# Editing an antibody Fv against a carrier domain-containing protein

The target is a carrier domain-containing protein from Gammaproteobacteria.

Target sequence: MTDYQEYLDFLYSALAFQNKKQLVLSEDTALVADMGLSSLEVMEFIEKIEDHFDISIPLNILPDVNTIGDLAKKVRELNL

Starting Fv, with VH and VL each numbered sequentially: VH: QVQLKQSDAELVKPGASVKISCKASGYDKIQLTMHWVKQKPEQGLDWIGYIRPLKGRIKYNEKFKDKVTLTADKSSSTASMHLNSLTSEDSAVYFCKRTPIEDAYWGQGTTLTVSS VL: DILMTQSHKFMSTSVGDRVSITCKASQDIGLIVAWYQQKPGRSPKVLIYSAKYRATGVPDRFTGSGSGTDFTLTISNVQSEDLTDYFCQQTVLLPKTFGVGTKLELK

In silico complex, binder last:
Amino acid sequence: MTDYQEYLDFLYSALAFQNKKQLVLSEDTALVADMGLSSLEVMEFIEKIEDHFDISIPLNILPDVNTIGDLAKKVRELNL
Amino acid sequence: QVQLKQSDAELVKPGASVKISCKASGYDKIQLTMHWVKQKPEQGLDWIGYIRPLKGRIKYNEKFKDKVTLTADKSSSTASMHLNSLTSEDSAVYFCKRTPIEDAYWGQGTTLTVSS
Amino acid sequence: DILMTQSHKFMSTSVGDRVSITCKASQDIGLIVAWYQQKPGRSPKVLIYSAKYRATGVPDRFTGSGSGTDFTLTISNVQSEDLTDYFCQQTVLLPKTFGVGTKLELK
């Protein structure tokens, strides 16, 4: 699972700048419900991911993404 | 396999403009992010900016935004960096590169010498 | 801007030794640091990304560690070809920034 962990490592690191509640982040942490991110903040986060992994994240998958783990799995699939 | 070939070294006069090109060959994805980096002799590296043609996204380091214009041409698989109003401070080796995760393909570098 | 500080511009070592090169970020960047090797007249080559993951084709003697603000590149069993320049780069926030480098020399 080192491959999956590489994605989690980036997501946790990038979210540190938006983690104002100082939550202990895990793959089960919800971006909106737990961290309180706005739609703009979510889209800014998506941009960082796209640039870091050099991928394109289609908007149609975003409704299926709730947690950090959900996003990590989708990013991994797109990068394969 | 991917290769990034940059244009030849340039010797130019102060006040001129120059365009440095970076051609991607092989099974390359020119639509993906291309970064540009400046290296002066015995000095560190400066990140200039990137262009991501797929998203129409261009980002510049504030330090270079009035000096540099980045473009990409999909038909020729070429990314280019235009430097204007050259001074001796612009003399450097300039690199194009991909992101670190994609095996960090770097161009061979283009030496720019600005001399009166 | 995030400042990346490499406290030693030069380090002396011998072939077969273990050496550790350090890099400090001016703020918490999690794990998002890359390490590069650059030989004279050549383009840089990535060794480590995301603090600890070895790039394809990089020998096992290169390892990376650290998180937050303090990062280390360790070279075990130093070879003669390793006696060159190394620098770190943070890639989490724009502008992306580099350390000034550490030159590894024979002593």
């Amino acid at each position: 699972m080192t491959d999956y962990q590489e994605y989690l490592d980036f997501l946790y690191s990038a979210l540190a700048f938006q983690n104002k509640k100082q939550l202990v982040l895990s793959e089960d942490t919800a971006l909106v419900a737990d961290m309180g991110l706005s739609s703009l903040e979510v889209m800014e986060f998506i941009e960082k991911i796209e640039d870091h992994f050099d991928i394109s994240i289609p908007l149609n998958i975003l409704p299926d993404v709730n947690t950090i783990g959900d996003l990590a799995k989708k990013v991994r699939e797109l990068n394969l | 396999q991917v290769q990034l070939k940059q244009s030849d070294a340039e010797l130019v006069k102060p006040g001129a403009s120059v365009k440095i090109s970076c051609k991607a060959s092989g099974y390359d994805k020119i639509q993906l992010t291309m970064h540009w980096v400046k290296q002066k002799p015995e000095q560190g590296l400066d990140w200039i900016g990137y262009i991501r043609p797929l998203k129409g996204r261009i980002k510049y380091n504030e330090k270079f935004k009035d000096k540099v214009t980045l473009t990409a041409d999909k038909s020729s698989s070429t990314a280019s960096m235009h430097l204007n109003s050259l001074t001796s401070e612009d003399s450097a080796v300039y690199f194009c590169k991909r992101t670190p995760i994609e095996d960090a393909y770097w161009g061979q570098g283009t030496t720019l010498t600005v001399s009166s | 801007d995030i400042l990346m500080t490499q406290s030693h511009k030069f380090m002396s070592t011998s072939v077969g030794d273990r050496v550790s090169i350090t890099c400090k970020a001016s703020q918490d960047i999690g794990l998002i640091v890359a390490w590069y090797q650059q030989k004279p007249g050549r383009s840089p080559k990535v060794l480590i990304y995301s603090a600890k993951y070895r790039a394809t084709g990089v020998p096992d003697r290169f390892t990376g560690s650290g998180s937050g603000t303090d990062f280390t590149l360790t070279i075990s069993n130093v070879q003669s070809e390793d006696l060159t320049d190394y620098f770190c780069q943070q890639t989490v926030l724009l502008p992306k920034t580099f350390g000034v480098g550490t030159k590894l020399e024979l002593k």

Every structure here is predicted, and every binding outcome is computed from those models rather than measured.

## VH Glu102 to Gln and VL Val92 to Ile

VH Glu102, in CDR-H3, has no lasting contact with the target, while VL Val92, in CDR-L3, rests against target Ala14 and Phe17. With Gln and Ile in their places, the variant is predicted to bind more tightly and becomes the parent for further edits.

VH Gln102 hydrogen-bonds to the backbone of target Phe53 and lies against target Asp54. VL Ile92 keeps valine's contacts and also reaches target Phe10 and Lys48. Removing a negative charge near an aspartate may help, as may filling out a hydrophobic patch, but neither edit can be credited alone.

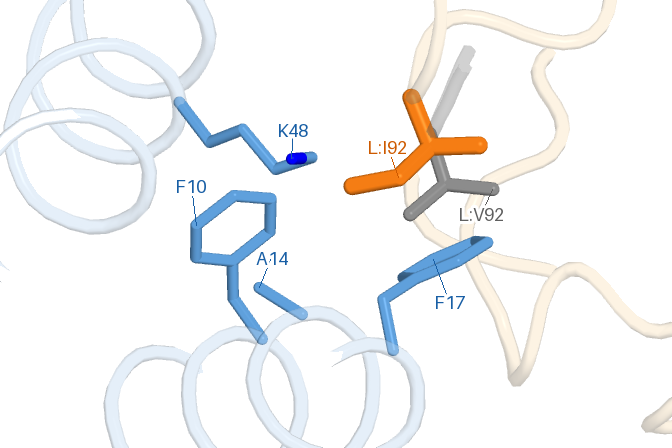
VL Val92 to Ile, with the old side chain gray, the new one orange, and target Phe10, Ala14, Phe17 and Lys48 blue. Only one of the repeated predictions is pictured each time, with dashes for its possible hydrogen bonds; a bond that most other predictions lack is treated as absent in the text.

## VH Tyr50 to Pro

Proline replaces a CDR-H2 tyrosine that leans on target Asp51 and hydrogen-bonds to it. Predicted affinity is lower, so the parent stays.

VH Pro50 makes no consistent contact, and VH Gln102 loses its bond to the target backbone. Proline has neither tyrosine's reach nor its hydroxyl, which probably explains the cost.

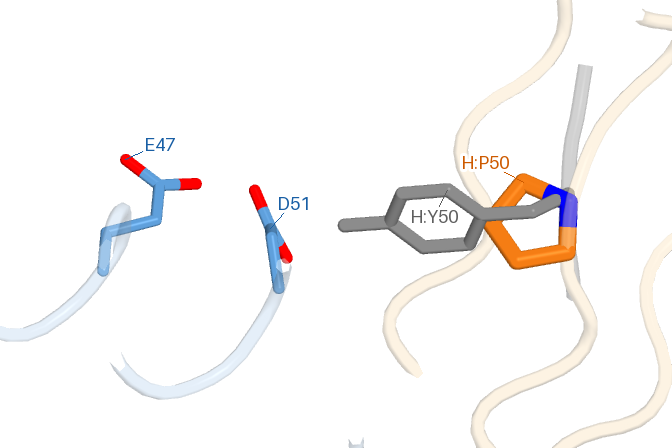
VH Tyr50 to Pro, with target Glu47 and Asp51.

## VL Tyr49 to Phe and VL Tyr53 to Phe

Both tyrosines touch target Glu6. VL Tyr49, in the framework, also hydrogen-bonds to it, while VL Tyr53, in CDR-L2, bonds to target Asp9. Changing both to Phe is strongly disfavored by the calculation, and the edits are dropped.

The rings still meet target Glu6, but both hydrogen bonds vanish with the hydroxyls. This acidic stretch of helix seems to need polar partners, though the variant cannot show which loss matters more.

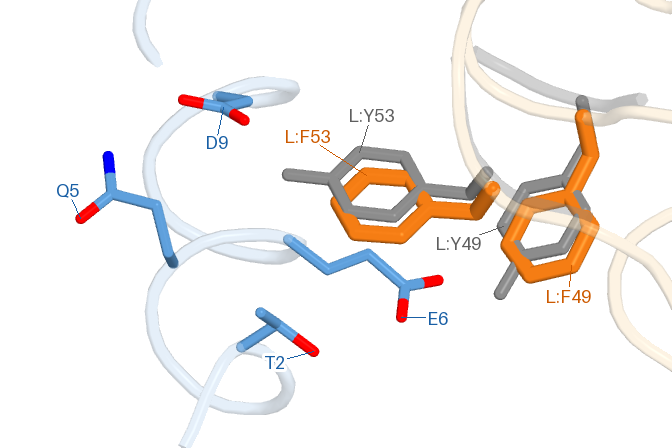
VL Tyr49 to Phe and VL Tyr53 to Phe, with target Thr2, Gln5, Glu6 and Asp9.

## VH Leu32 to Ile and VL Asp28 to Glu

VH Leu32, in CDR-H1, sits against target Asp54, and VL Asp28, in CDR-L1, only grazes target Phe17. These conservative edits leave predicted affinity about level and are not kept.

VH Ile32 now just brushes the aspartate, and VL Glu28 remains marginal. Neither position appears sensitive to so modest a change.

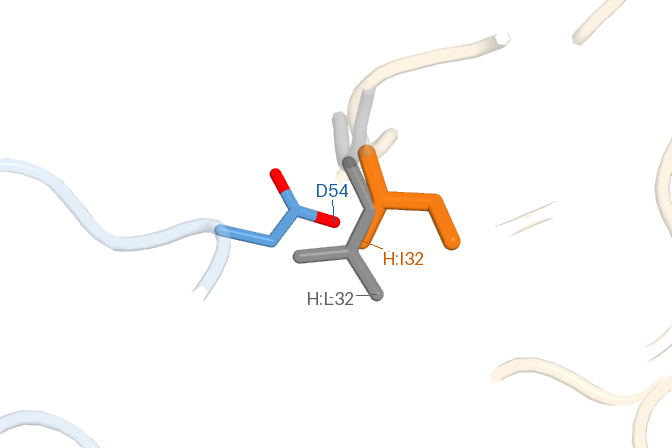
VH Leu32 to Ile, beside target Asp54.

## VH Gln102 to Ser and VL Ile29 to Val

Two side chains get shorter: VH Gln102, which contacts target Phe53 and Asp54, and VL Ile29 in CDR-L1, which skims target Ser13 and Phe17. In silico, the variant performs much like the parent, which is retained.

VH Ser102 loses glutamine's contacts, and VL Val29 stays peripheral. The glutamine's hydrogen bond therefore looks dispensable, a reminder that a visible contact need not contribute much.

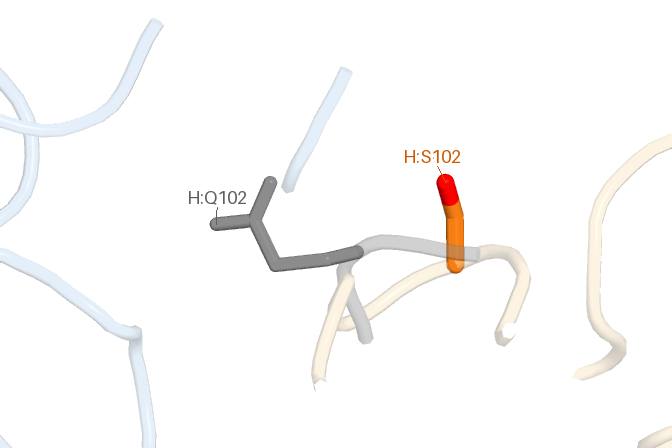
VH Gln102 to Ser, with the parent overlaid on the variant's pose and no target residue near enough to draw.

## VL Tyr53 to Lys

Lysine replaces the ring that touches target Glu6 and hydrogen-bonds to target Asp9. The predicted effect is roughly neutral, and the parent keeps its tyrosine.

VL Lys53 gives up both contacts for a salt bridge with target Asp3, plausibly an even trade. Elsewhere, VH His35 takes over hydrogen bonding to target Asp54 from VH Thr33.

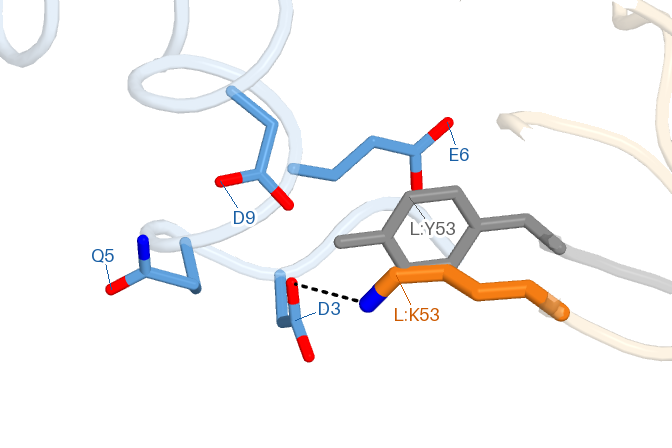
VL Tyr53 to Lys, with target Asp3, Gln5, Glu6 and Asp9.

## VH Arg52 to Pro and VL Ile32 to Arg

VH Arg52, in CDR-H2, hydrogen-bonds to the backbone of target Glu50 and Ile55 and forms a salt bridge with target Asp54. VL Ile32, in CDR-L1, nestles against target Phe10 and Ser13. The variant underperforms badly in silico and is discarded.

The prediction finds no reliable placement for this Fv, so there are no new contacts to interpret. Chemically, proline cannot donate arginine's hydrogen bonds, and a long charged side chain may fit poorly beside target Phe10. Either edit could be responsible.

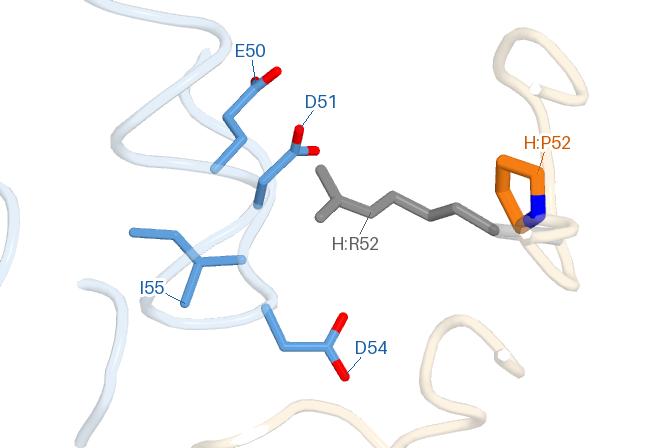
VH Arg52 to Pro, with the variant overlaid on the parent's pose beside target Glu50, Asp51, Asp54 and Ile55.

## VH Ile101 to Tyr

In CDR-H3, VH Ile101 touches target Phe53. The calculation has no real preference between it and tyrosine, so the parent stands.

VH Tyr101 leans on target His52 instead, apparently exchanging one contact for a comparable one. Hydrogen bonding to target Asp54 again passes from VH Thr33 to VH His35.

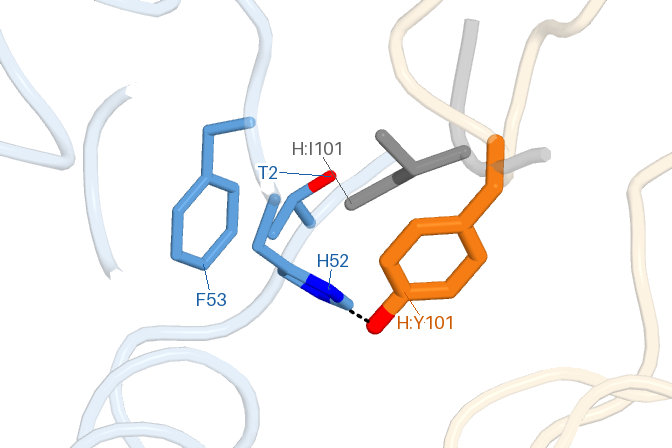
VH Ile101 to Tyr, with target Thr2, His52 and Phe53.

## VH Ile101 to Leu

The same isoleucine, beside target Phe53, now becomes its isomer. Predicted affinity hardly moves, and the edit is set aside.

VH Leu101 reaches both target His52 and Phe53, while neighboring VH Gln102 loses its contacts. The position seems to accept several bulky side chains equally well.

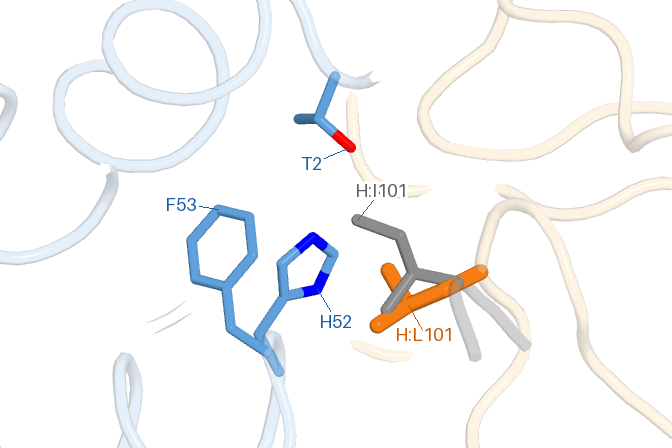
VH Ile101 to Leu, with target Thr2, His52 and Phe53.

## VL Tyr53 to Arg

Arginine replaces the tyrosine that contacts target Glu6 and Asp9. This variant outperforms the parent in silico and takes its place.

VL Arg53 stays against target Glu6 and forms salt bridges with both target Asp3 and Asp9. Its broad guanidinium group probably makes the difference, since lysine carries the same charge but engages only target Asp3. The shift toward VH His35 at target Asp54 recurs, but it also accompanies neutral edits and is a less likely cause.

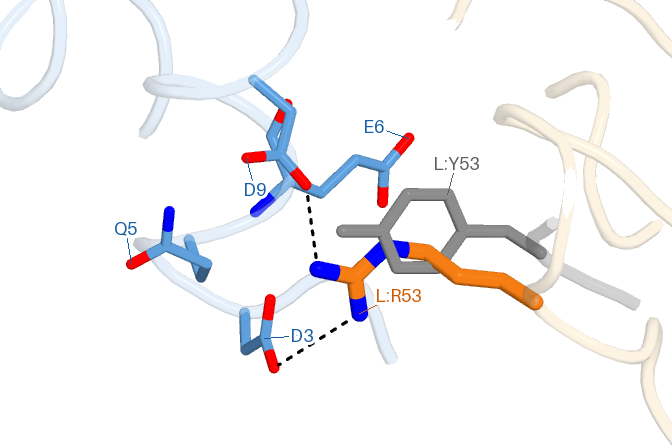
VL Tyr53 to Arg, with target Asp3, Gln5, Glu6 and Asp9.

## VH Arg52 to Gln

In the new parent, VH Arg52 bonds to the backbone of target Glu50 and Ile55 and lies along target Asp54 and Ile55. With glutamine there, the Fv is predicted to bind more weakly, so arginine stays.

VH Gln52 manages only a glancing contact with target Ser56. It can donate hydrogen bonds but is probably too short to make these, and it brings no positive charge to an acidic surface.

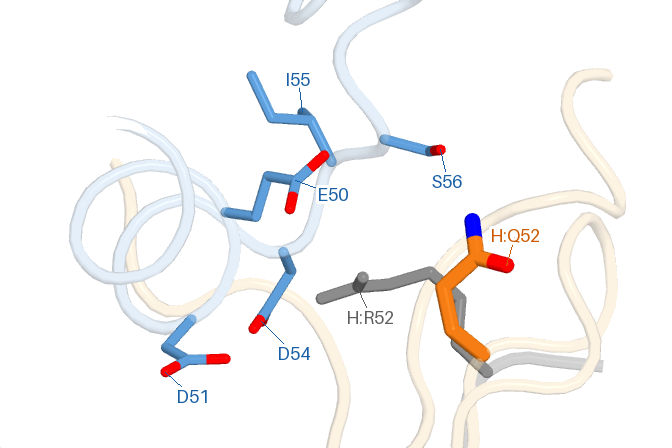
VH Arg52 to Gln, with target Glu50, Asp51, Asp54, Ile55 and Ser56.

## VH Thr33 to Arg

VH Thr33 is a small CDR-H1 residue tucked against target Asp54. The predicted effect of arginine here is strongly negative, and the edit is rejected.

The new contacts look attractive: VH Arg33 forms salt bridges with target Asp51 and Asp54 and bonds to the backbone of target Glu50 and Ile55. However, VH His35 loses target Asp54, and VH Tyr50 no longer presses on target Asp51. The arginine may crowd a site that VH Arg52 already serves, though the contacts do not fully explain so large a drop.

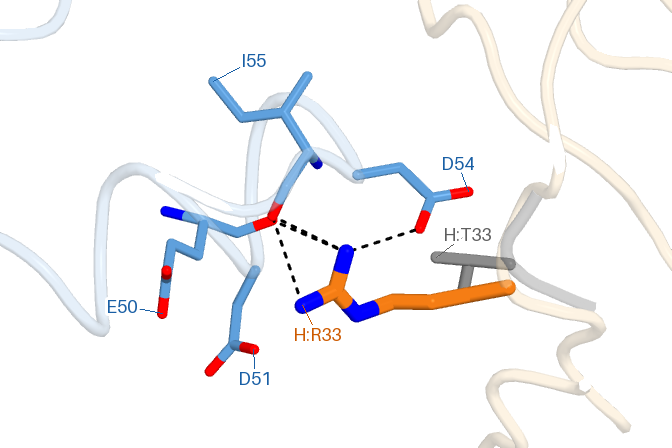
VH Thr33 to Arg, with target Glu50, Asp51, Asp54 and Ile55.

## VH Arg52 to Leu and VL Ile32 to Thr

These edits replace the arginine that holds the target backbone and the isoleucine that meets target Phe10 and Ser13. Predicted affinity is far lower, and neither is carried forward.

VH Leu52 has no stable contact, and VL Thr32 keeps only target Phe10. Lost hydrogen bonds and reduced hydrophobic contact may both contribute, in unknown shares.

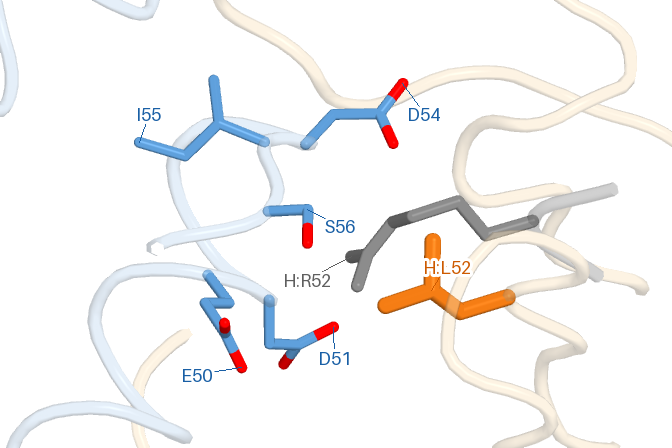
VH Arg52 to Leu, with target Glu50, Asp51, Asp54, Ile55 and Ser56.

## VH Arg52 to Trp

A large aromatic side chain replaces the arginine bonded to target Glu50 and Ile55. The calculation disfavors it, leaving the parent unchanged.

VH Trp52 covers target Glu50, Ile55 and Ser56 but makes neither backbone hydrogen bond. Filling the space appears not to substitute for arginine's bonding and charge.

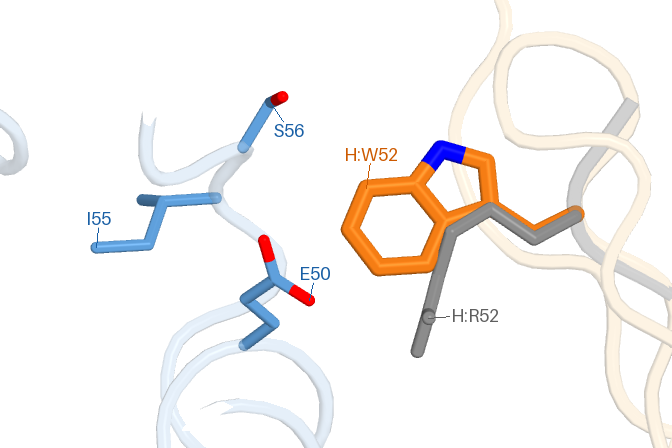
VH Arg52 to Trp, with the parent overlaid on the variant's pose beside target Glu50, Ile55 and Ser56.

## VH Thr33 to Asn and VL Lys96 to Arg

VH Thr33 touches target Asp54, and VL Lys96, in CDR-L3, hydrogen-bonds to the backbone of target Asp51. The variant is predicted to bind about as tightly as the parent and is not adopted.

VH Asn33 bonds to the backbone of target Asp54, while VL Arg96 keeps lysine's bond and adds one to the backbone of target His52. These bonds bring no net gain, perhaps because polar groups must shed water to form them.

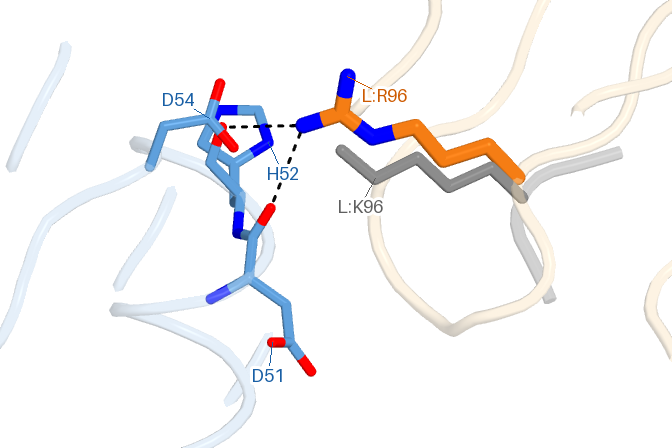
VL Lys96 to Arg, with target Asp51, His52 and Asp54.

## The resulting design

The best design carries VH Glu102 to Gln, VL Val92 to Ile and VL Tyr53 to Arg. It far outperforms the starting Fv in silico, and its interface is predicted with confidence.

Final sequence: VH: QVQLKQSDAELVKPGASVKISCKASGYDKIQLTMHWVKQKPEQGLDWIGYIRPLKGRIKYNEKFKDKVTLTADKSSSTASMHLNSLTSEDSAVYFCKRTPIQDAYWGQGTTLTVSS VL: DILMTQSHKFMSTSVGDRVSITCKASQDIGLIVAWYQQKPGRSPKVLIYSAKRRATGVPDRFTGSGSGTDFTLTISNVQSEDLTDYFCQQTILLPKTFGVGTKLELK

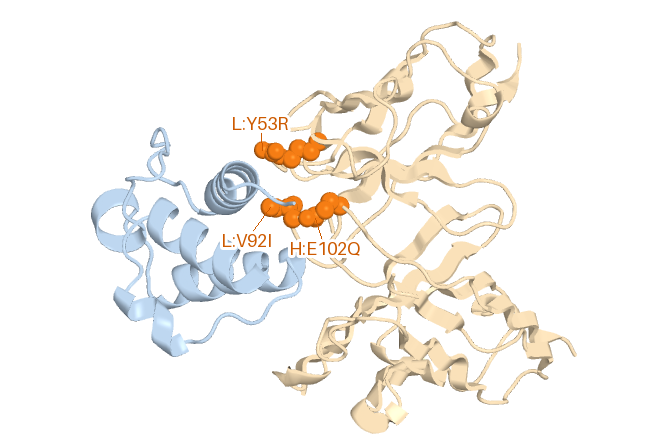
The final complex, with the target pale blue, the Fv pale orange, and side chains that differ from the start as orange spheres.

## What the predictions favor against this target

The predictions favor positive charges and hydrogen-bond donors facing two acidic regions. Along target Glu47 to Ile55, VH Arg52 holds the backbone, and every variant that replaces it underperforms. Around it, VH Tyr50 bonds to target Asp51, VH His35 and Thr99 bond to target Asp54, and VH Arg57 and Lys59 supply salt bridges. At target Asp3, Glu6 and Asp9, the preferred partner is VL Arg53, which spans both aspartates.

The patch around target Phe10, Ala14 and Phe17 is met by aliphatic side chains: VL Ile32, Ile92 and Leu93. That preference is less certain, because none is edited alone. VH positions 101 and 102 appear more forgiving.

The calculations argue against proline at VH position 50 and against putting Phe at both VL positions 49 and 53. They also favor keeping VH position 33 compact, as Thr or Asn, since an arginine there adds contacts but disturbs those of its neighbors.